The starting design was a 74-residue minibinder that laid one strand and one helix against an AraC family transcriptional regulator from Marinobacter, or possibly a single domain of it. All structures and changes in binding described here came from computation, not from experiment.

Target: MLGNAHSPLRTTWTLLVLVVFLLTGRHGLAGDAQTPDGALEIERLKGEVAALSQELIELQQAAFYPADTRFFLFLSLASNDGLTPESIEIAIDGRPVVSHLYSEREKLSLQRGGAQALYTGNLSLGEHRLDITLAAQAQNDRYVRRESSLTFRKRAGETTIELQLAASPPDFEPSITLQDWQ

Starting design: MKKLEMFLFLKKLPPGYSVIFNFRRDDGKDYLLDVAVIEEDKYLVQIEDEKGNIVHPEEEIESKKELKEFIKNL

Folding the sequences together gives this model.
């Protein structure tokens, strides 16, 4: 049995590669790029462009709404205590993001326990401030106005905030409660 | 509200919740989409104009795929 049989093979392999390369020439290995059939190549490229275009649309949607910074804002009535919104204005970190006047149909939906989708977007991680101006109608057709400044912490992952409107006894003052969905 | 945003909101809602969306059609008029989540993969949808006239009567949707198609065709 040869104790060191692979040393001659390593040298032989190098020489064989060089000899084969010199004998066959270089043109077959480093030759011109092929010219494919133009008609068949065009049809293949059309199919690839269509598939790539769909993939790009999906990537653009994911890039506009990345899950780690995603923020959702809902509004609901916390109880049936007679408070009905007339208008709401919301700023996030001083930037206005919502200005809305409620229609009678929207008021009816909220009174039935529906939620309003107010705002969705992306917020940087960390502390944020909501500045809310609510005009509402309370019991006995009393108009009330409430300004609130609330803070919350945006964590990684989707953050959902529900603003619950109420006017609870004994004073029936409008209140805005922030509920974070986990 | 954009159609993608509506679908993102709807994916967040647990069963027993309903939500309203404002959207505008090509006629330049505003509409309300009301969606109730009855249970996993079951929804009730209805569309009204801003005057309260029913534009699309209440319809039962029985999958997330069907819901996505409904939203795409608003």
């Amino acid at each position: 049995m040869l104790g060191n049989a692979h040393s001659p093979l390593r040298t032989t392999w190098t020489l064989l590669v060089l000899v084969v390369f010199l004998l066959t020439g270089r043109h077959g290995l480093a030759g011109d790029a092929q010219t494919p059939d133009g008609a068949l190549e065009i049809e293949r490229l059309k199919g690839e462009v269509a598939a790539l275009s769909q993939e790009l649309i999906e990537l653009q949607q994911a890039a506009f709404y990345p899950a780690d910074t995603r923020f959702f804002l809902f509004l609901s009535l916390a109880s049936n205590d007679g408070l009905t919104p007339e208008s709401i204005e919301i700023a996030i970190d001083g930037r206005p993001v919502v200005s809305h006047l409620y229609s009678e149909r929207e008021k009816l939906s909220l009174q039935r326990g529906g939620a309003q989708a107010l705002y969705t977007g992306n917020l940087s991680l960390g502390e944020h401030r909501l500045d809310i101006t609510l005009a509402a109608q309370a019991q006995n057709d009393r108009y009330v106005r409430r300004e609130s400044s609330l803070t919350f912490r945006k964590r990684a992952g989707e953050t959902t905030i529900e603003l619950q409107l109420a006017a609870s006894p004994p004073d029936f003052e409008p209140s805005i409660t922030l509920q974070d969905w986990q | 509200m954009k159609k993608l945003e509506m679908f993102l909101f709807l994916k967040k809602l647990p069963p027993g919740y309903s939500v309203i969306f404002n959207f505008r059609r090509d006629d330049g008029k505003d509409y309300l989409l009301d969606v109730a989540v009855i249970e996993e993969d079951k929804y009730l949808v209805q569309i009204e104009d801003e005057k309260g006239n029913i534009v699309h009567p209440e319809e039962e949707i029985e999958s997330k795929k069907e819901l996505k198609e409904f939203i795409k065709n608003l």

The binder's first strand paired with the target's backbone at Ala115 and Ala117. Its first helix and the following loop covered the target's Tyr65, Phe72, Phe74 and Trp181, while binder Leu32 and Glu48 met the target's Arg105.

The first variant put alanine in place of Lys12 and phenylalanine in place of Ile20, and was strongly favored by the calculation. Ala12 gave up a salt bridge to the target's Glu158 but still touched Phe72. Phe20 kept the strand pairing and extended its packing to the target's Leu110, Gly114 and Ala115, plausibly outweighing the lost charge pair. Both swaps entered the running best.

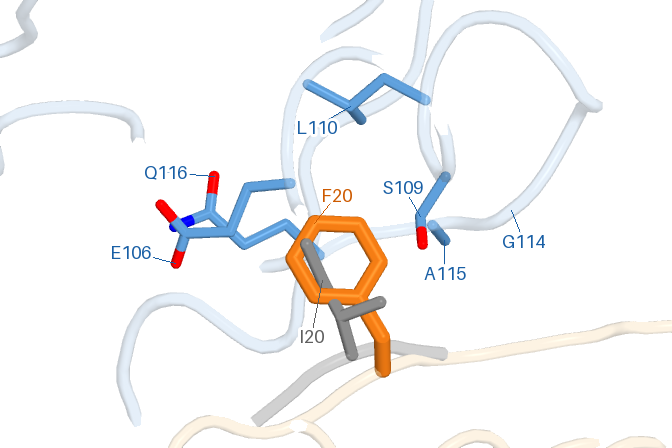
Phenylalanine in place of Ile20 near Glu106, Ser109, Leu110 and Gln116, with the old side chain gray, the new one orange and target residues blue. Only one of the repeated predictions is pictured each time, with dashes for its possible hydrogen bonds; the discussion ignores those that don't recur across predictions.

Lysine in place of Leu8, tyrosine in place of Phe9, glutamine in place of Glu48 and lysine in place of Glu50 came out far behind in the prediction. Lys8 brought a positive charge close to the target's Arg70, and Gln48 lost the salt bridge to Arg105. Tyr9 added hydrogen bonds to the target's backbone, but the binder shifted. Charge repulsion may have contributed.

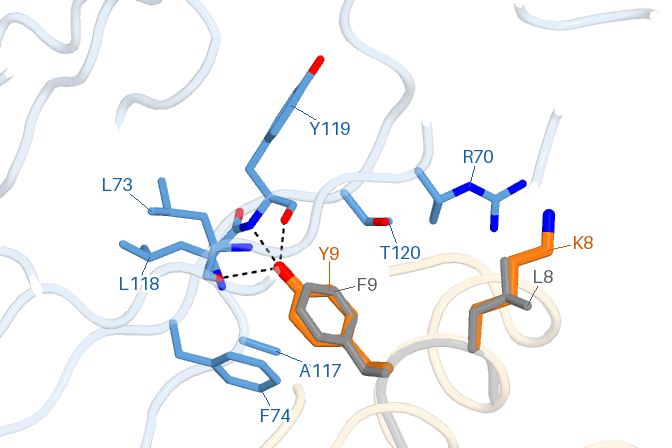
Tyrosine in place of Phe9 and lysine in place of Leu8, with target Arg70, Leu73, Phe74 and Tyr119.

The model saw no real change with methionine in place of Ala12, phenylalanine in place of Leu32 and aspartate in place of Glu50. Met12 reached beyond the target's Phe72 to Phe74, Thr160 and Trp181, and Phe32 moved from Arg105 to Glu106 as the pose adjusted. The wider contact brought no net benefit, and the running best stood.

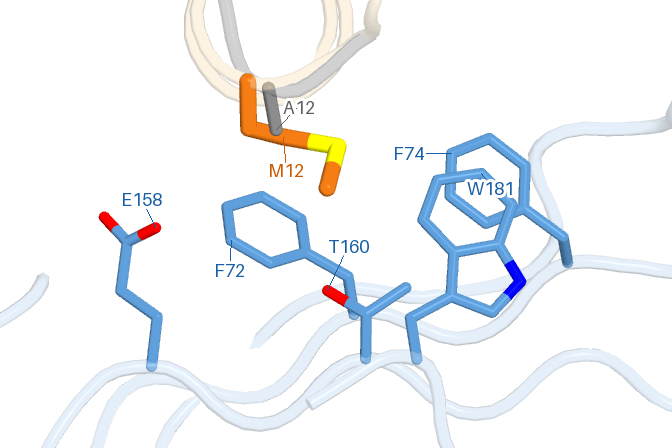
Methionine in place of Ala12 near target Phe72, Phe74, Thr160 and Trp181, with the old binder overlaid on the new pose.

A variant with phenylalanine in place of Leu4, tyrosine in place of Phe9 and glutamate in place of Asp34 was less likely to bind, by the model. The contacts did not explain this: Phe4 added packing on the target's Tyr65, and Glu34 bonded to Arg105 and Ser109. Tyr9 again hydrogen-bonded to the target's backbone, and its presence in both setbacks suggested that burying its hydroxyl might cost more than those bonds repaid.

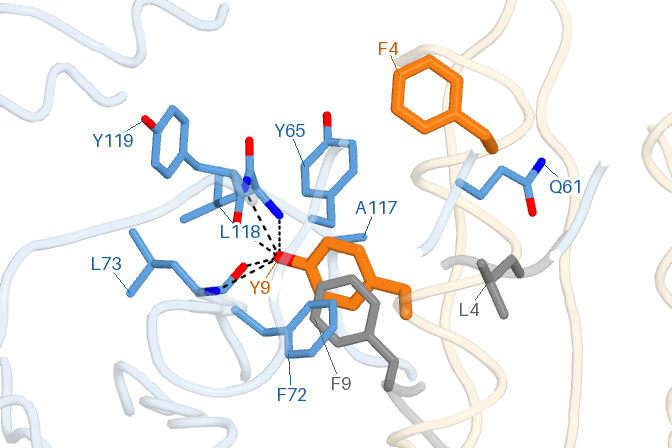
Tyrosine in place of Phe9 and phenylalanine in place of Leu4, with target Gln61, Tyr65, Phe72 and Tyr119.

Isoleucine in place of both Glu5 and Phe20 was heavily disfavored by the calculation. Ile5 could not keep the hydrogen bond to the target's Tyr65. Ile20 lost packing on Gly114 and Ala115 and, in the shifted pose, the backbone bond to Ala117. This fitted a preference for a ring at position 20, though either swap could have mattered.

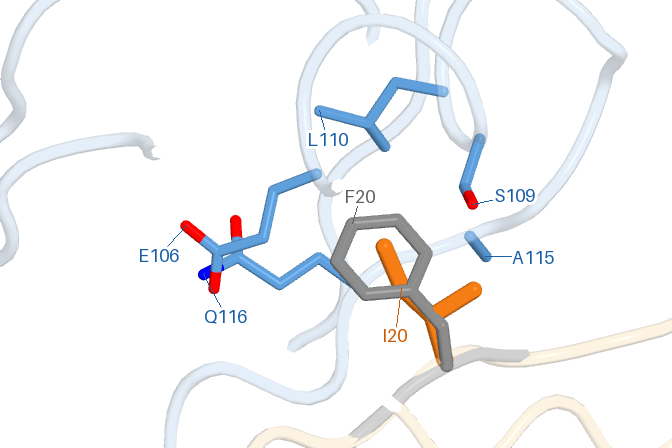
Isoleucine in place of Phe20 near target Glu106, Ser109, Leu110 and Gln116, with the old binder overlaid on the new pose.

Valine in place of Phe9, asparagine in place of Asp34 and arginine in place of Lys72 left the prediction about level, and were not kept. Val9 held the target's Phe72 and Phe74 but released Ala117, Tyr119 and Thr120. Asn34 hydrogen-bonded to Ser109, and Arg72 only grazed the target. The large ring at position 9 appeared dispensable.

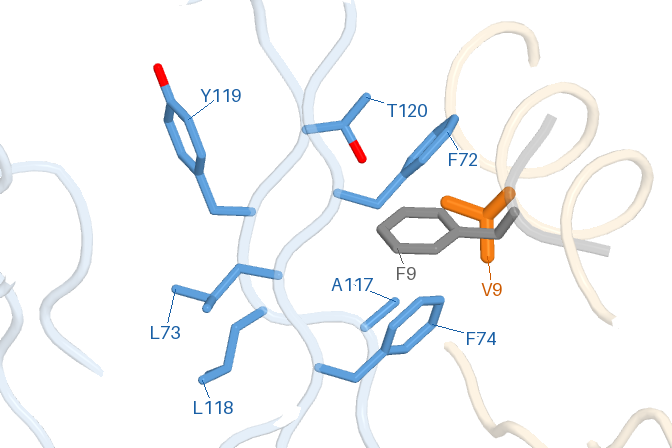
Valine in place of Phe9, with target Phe72, Phe74, Ala117, Tyr119 and Thr120.

With histidine in place of both Lys2 and Phe20, predicted binding was essentially unchanged, so the running best stayed. Position 2 made no lasting contact either way. His20 retained much of the packing and hydrogen-bonded to the target's Glu106, although the backbone bond to Ala117 disappeared. A flat polar ring could apparently stand in for phenylalanine.

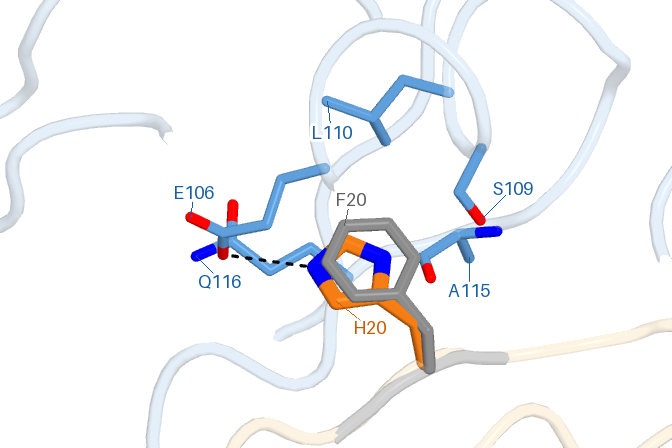
Histidine in place of Phe20 near target Glu106, Ser109, Leu110 and Ala115, with the old binder overlaid on the new pose.

Proline in place of Leu13, glutamate in place of Ser18 and tryptophan in place of Phe21 made the design much less likely to bind, by the model. Pro13 nearly lost touch with the target's Phe74 and Trp181, which leucine had covered. Glu18 and Trp21 preserved their predecessors' contacts, but binder Val19 came off Ala117. Uncovering the aromatic patch was a likely cost.

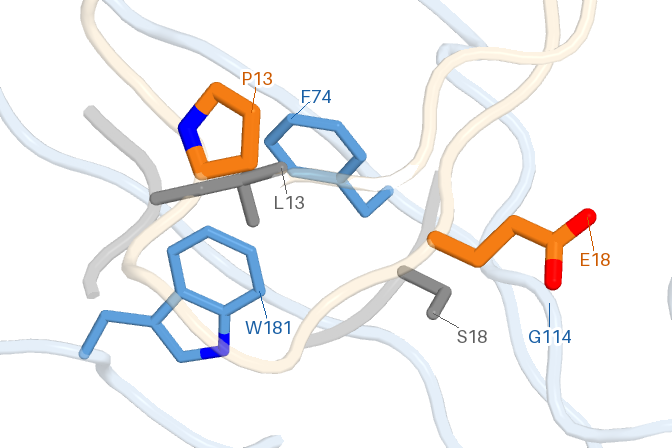
Glutamate in place of Ser18 and proline in place of Leu13, with target Phe74, Gly114 and Trp181.

The next variant carried isoleucine in place of Phe7, serine in place of Phe9, phenylalanine in place of Asp34 and glutamine in place of Lys68, and it came out ahead in the prediction. Ser9 traded some packing for a hydrogen bond to the target's Thr120. Phe34 lay against Arg105, a good partner for an aromatic face, and Gln68 hydrogen-bonded to Gln54, while Ile7 only brushed Gln61. The binder shifted, bringing its Leu4 onto the target's Gln60 and its Leu8 onto Gln61, perhaps because the smaller residue 9 let the helix settle. All four swaps were carried forward.

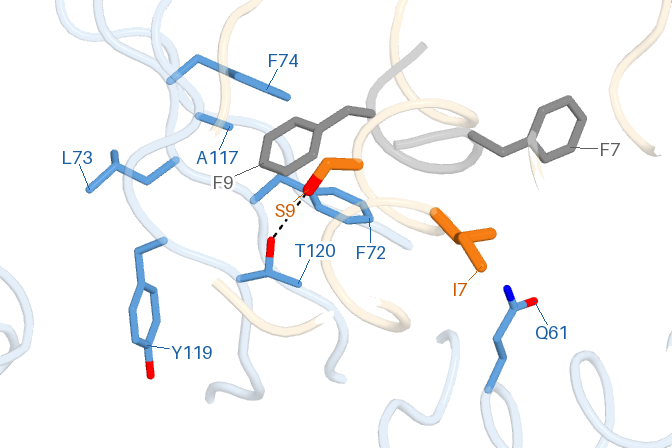
Serine in place of Phe9 and isoleucine in place of Phe7, with target Gln61, Phe72, Phe74 and Thr120.

The calculation favored isoleucine in place of both Leu4 and Phe21, together with leucine in place of Glu50. Ile4 kept the target's Gln60, Gln61 and Tyr65 but left Phe64, Ile21 still rested on Ala117, and Leu50 stayed peripheral. Elsewhere, binder Asn22 reached the target's His100 and binder Lys65 bonded to Gln54, while other contacts lapsed. No single cause stood out, and this variant became the running best.

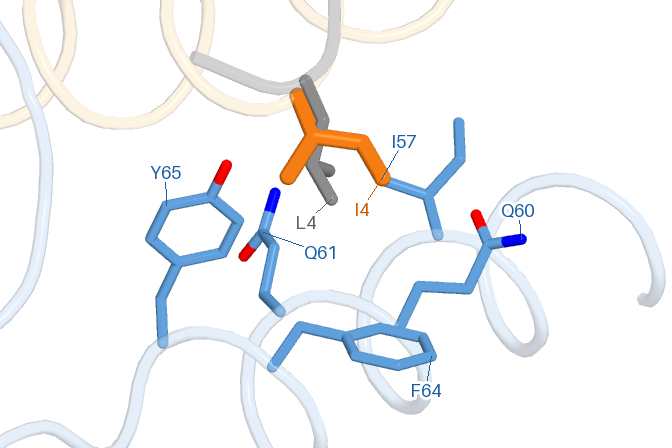
Isoleucine in place of Leu4, with target Gln60, Gln61, Phe64 and Tyr65.

Glutamine in place of Leu32, aspartate in place of Glu58 and leucine in place of both Glu60 and Glu66 fell well behind in the prediction. Only position 32 had been at the interface, where glutamine gave up leucine's packing on the target's Arg105 and Glu106. The pose moved, and contacts with Gln61 and His100 were lost. Position 32 probably needed a nonpolar side chain, though the distant swaps might have disturbed the fold.

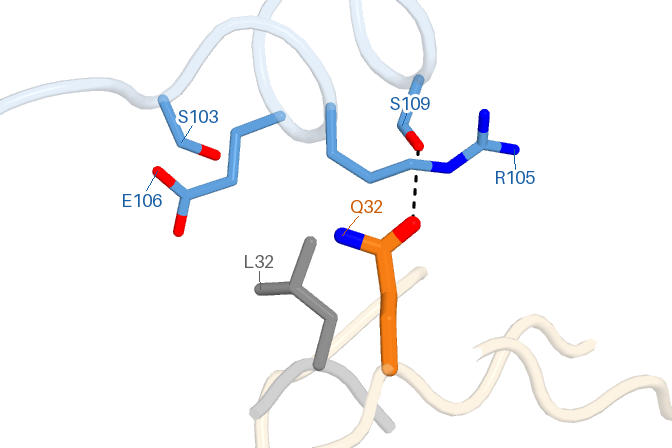
Glutamine in place of Leu32, with target Arg105, Glu106 and Ser109.

Leucine in place of Ser18 and serine in place of Val45 made little difference to the calculation and were set aside. Residue 18 bonded to the target's Ala115 through its backbone, which leucine did just as well, and residue 45 stayed off the interface.

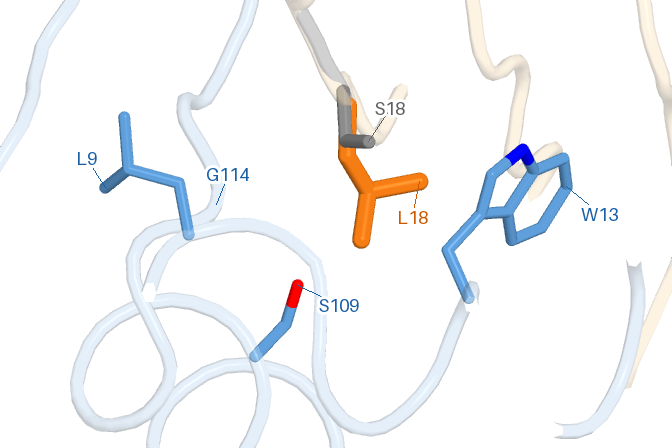
Leucine in place of Ser18 with target Leu9, Trp13, Ser109 and Gly114, the old binder overlaid on the new pose.

Leucine in place of both Glu5 and Val45, arginine in place of Leu44 and alanine in place of Lys65 drew level with the running best in the prediction, without displacing it. Leu5 packed on the target's Tyr65 and Thr120 without glutamate's hydrogen bond, suggesting that the bond was optional. Ala65 kept the backbone bond to Gln54, and positions 44 and 45 had no stable target contact.

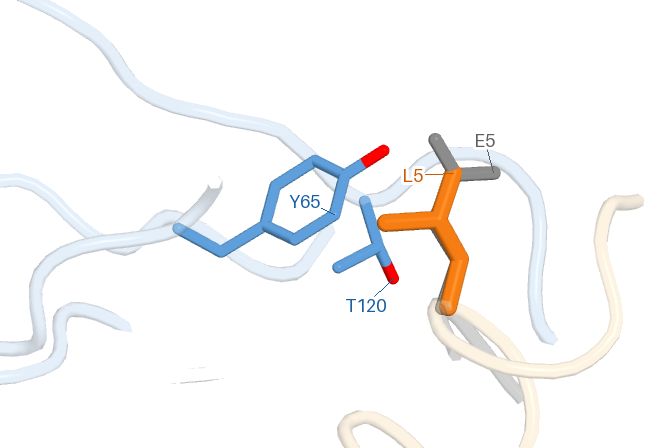
Leucine in place of Glu5, with target Tyr65 and Thr120.

Glutamate in place of Gln46, glutamine in place of Glu48 and isoleucine in place of Leu50 were neither favored nor disfavored, and the running best held. Gln48 replaced the salt bridge to the target's Arg105 with a hydrogen bond, while the other two positions had little or no contact. A neutral partner for Arg105 seemed sufficient here.

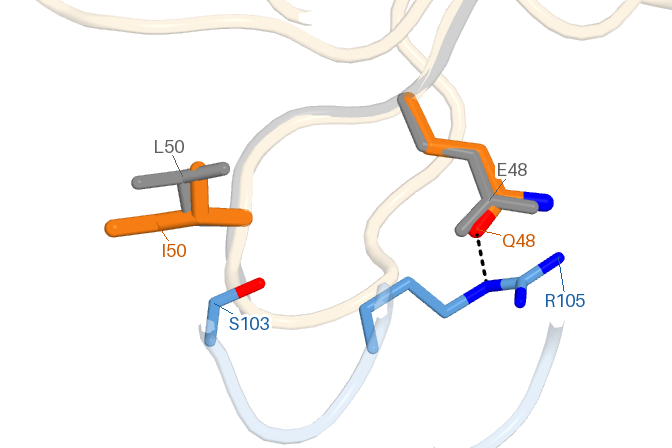
Glutamine in place of Glu48 and isoleucine in place of Leu50 near target Ser103 and Arg105, with the old binder overlaid on the new pose.

Aspartate in place of both Glu5 and Phe34, leucine in place of Phe20 and phenylalanine in place of Ile21 gave a variant far less likely to bind, by the model. Asp5 lost the target's Tyr65, Leu20 lost Leu110, Ala115 and Gln116, and Asp34 no longer packed on Arg105. Phe21 still touched Ala117. The pose shifted, and thinner packing at several sites probably added up.

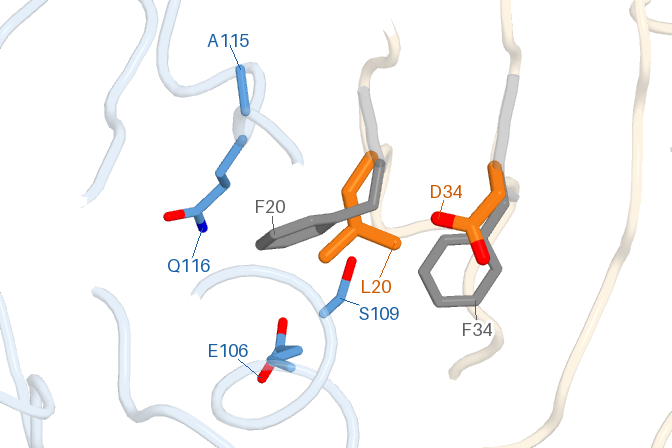
Leucine in place of Phe20 and aspartate in place of Phe34 near target Glu106, Ser109, Ala115 and Gln116, with the old binder overlaid on the new pose.

The best design overall was the tenth variant, which came out far ahead of the start and had a confidently predicted interface. It carried Ile4, Ile7, Ser9, Ala12, Phe20, Ile21, Phe34, Leu50 and Gln68.

Final design: MKKIEMILSLKALPPGYSVFINFRRDDGKDYLLFVAVIEEDKYLVQIEDLKGNIVHPEEEIESKKELQEFIKNL

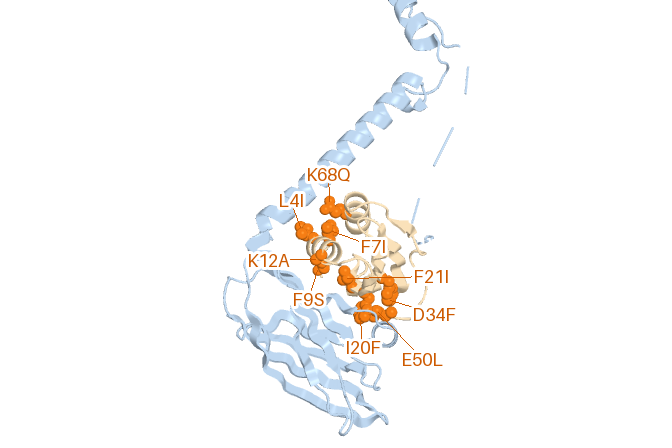
The whole final complex, with the target pale blue, the binder pale orange and side chains that differ from the start as orange spheres.

Because swaps always came in groups, the preferences at single positions remained inferences. The predictions favored a binder strand paired with the target's Ala115 and Ala117, with a ring at position 20 against Glu106, Ser109, Leu110 and Gln116. They favored nonpolar residues at binder positions 4, 8 and 13 over the target's Tyr65, Phe72, Phe74 and Trp181, with small residues sufficing at 9 and 12. The target's Arg105 was best served by binder Leu32 and Phe34 with glutamate or glutamine at 48, and its Gln54 by a hydrogen-bonding partner such as Gln68. The choices to avoid, by the model, were lysine at 8 beside the target's Arg70, tyrosine at 9, proline at 13, isoleucine or leucine at 20 and glutamine at 32.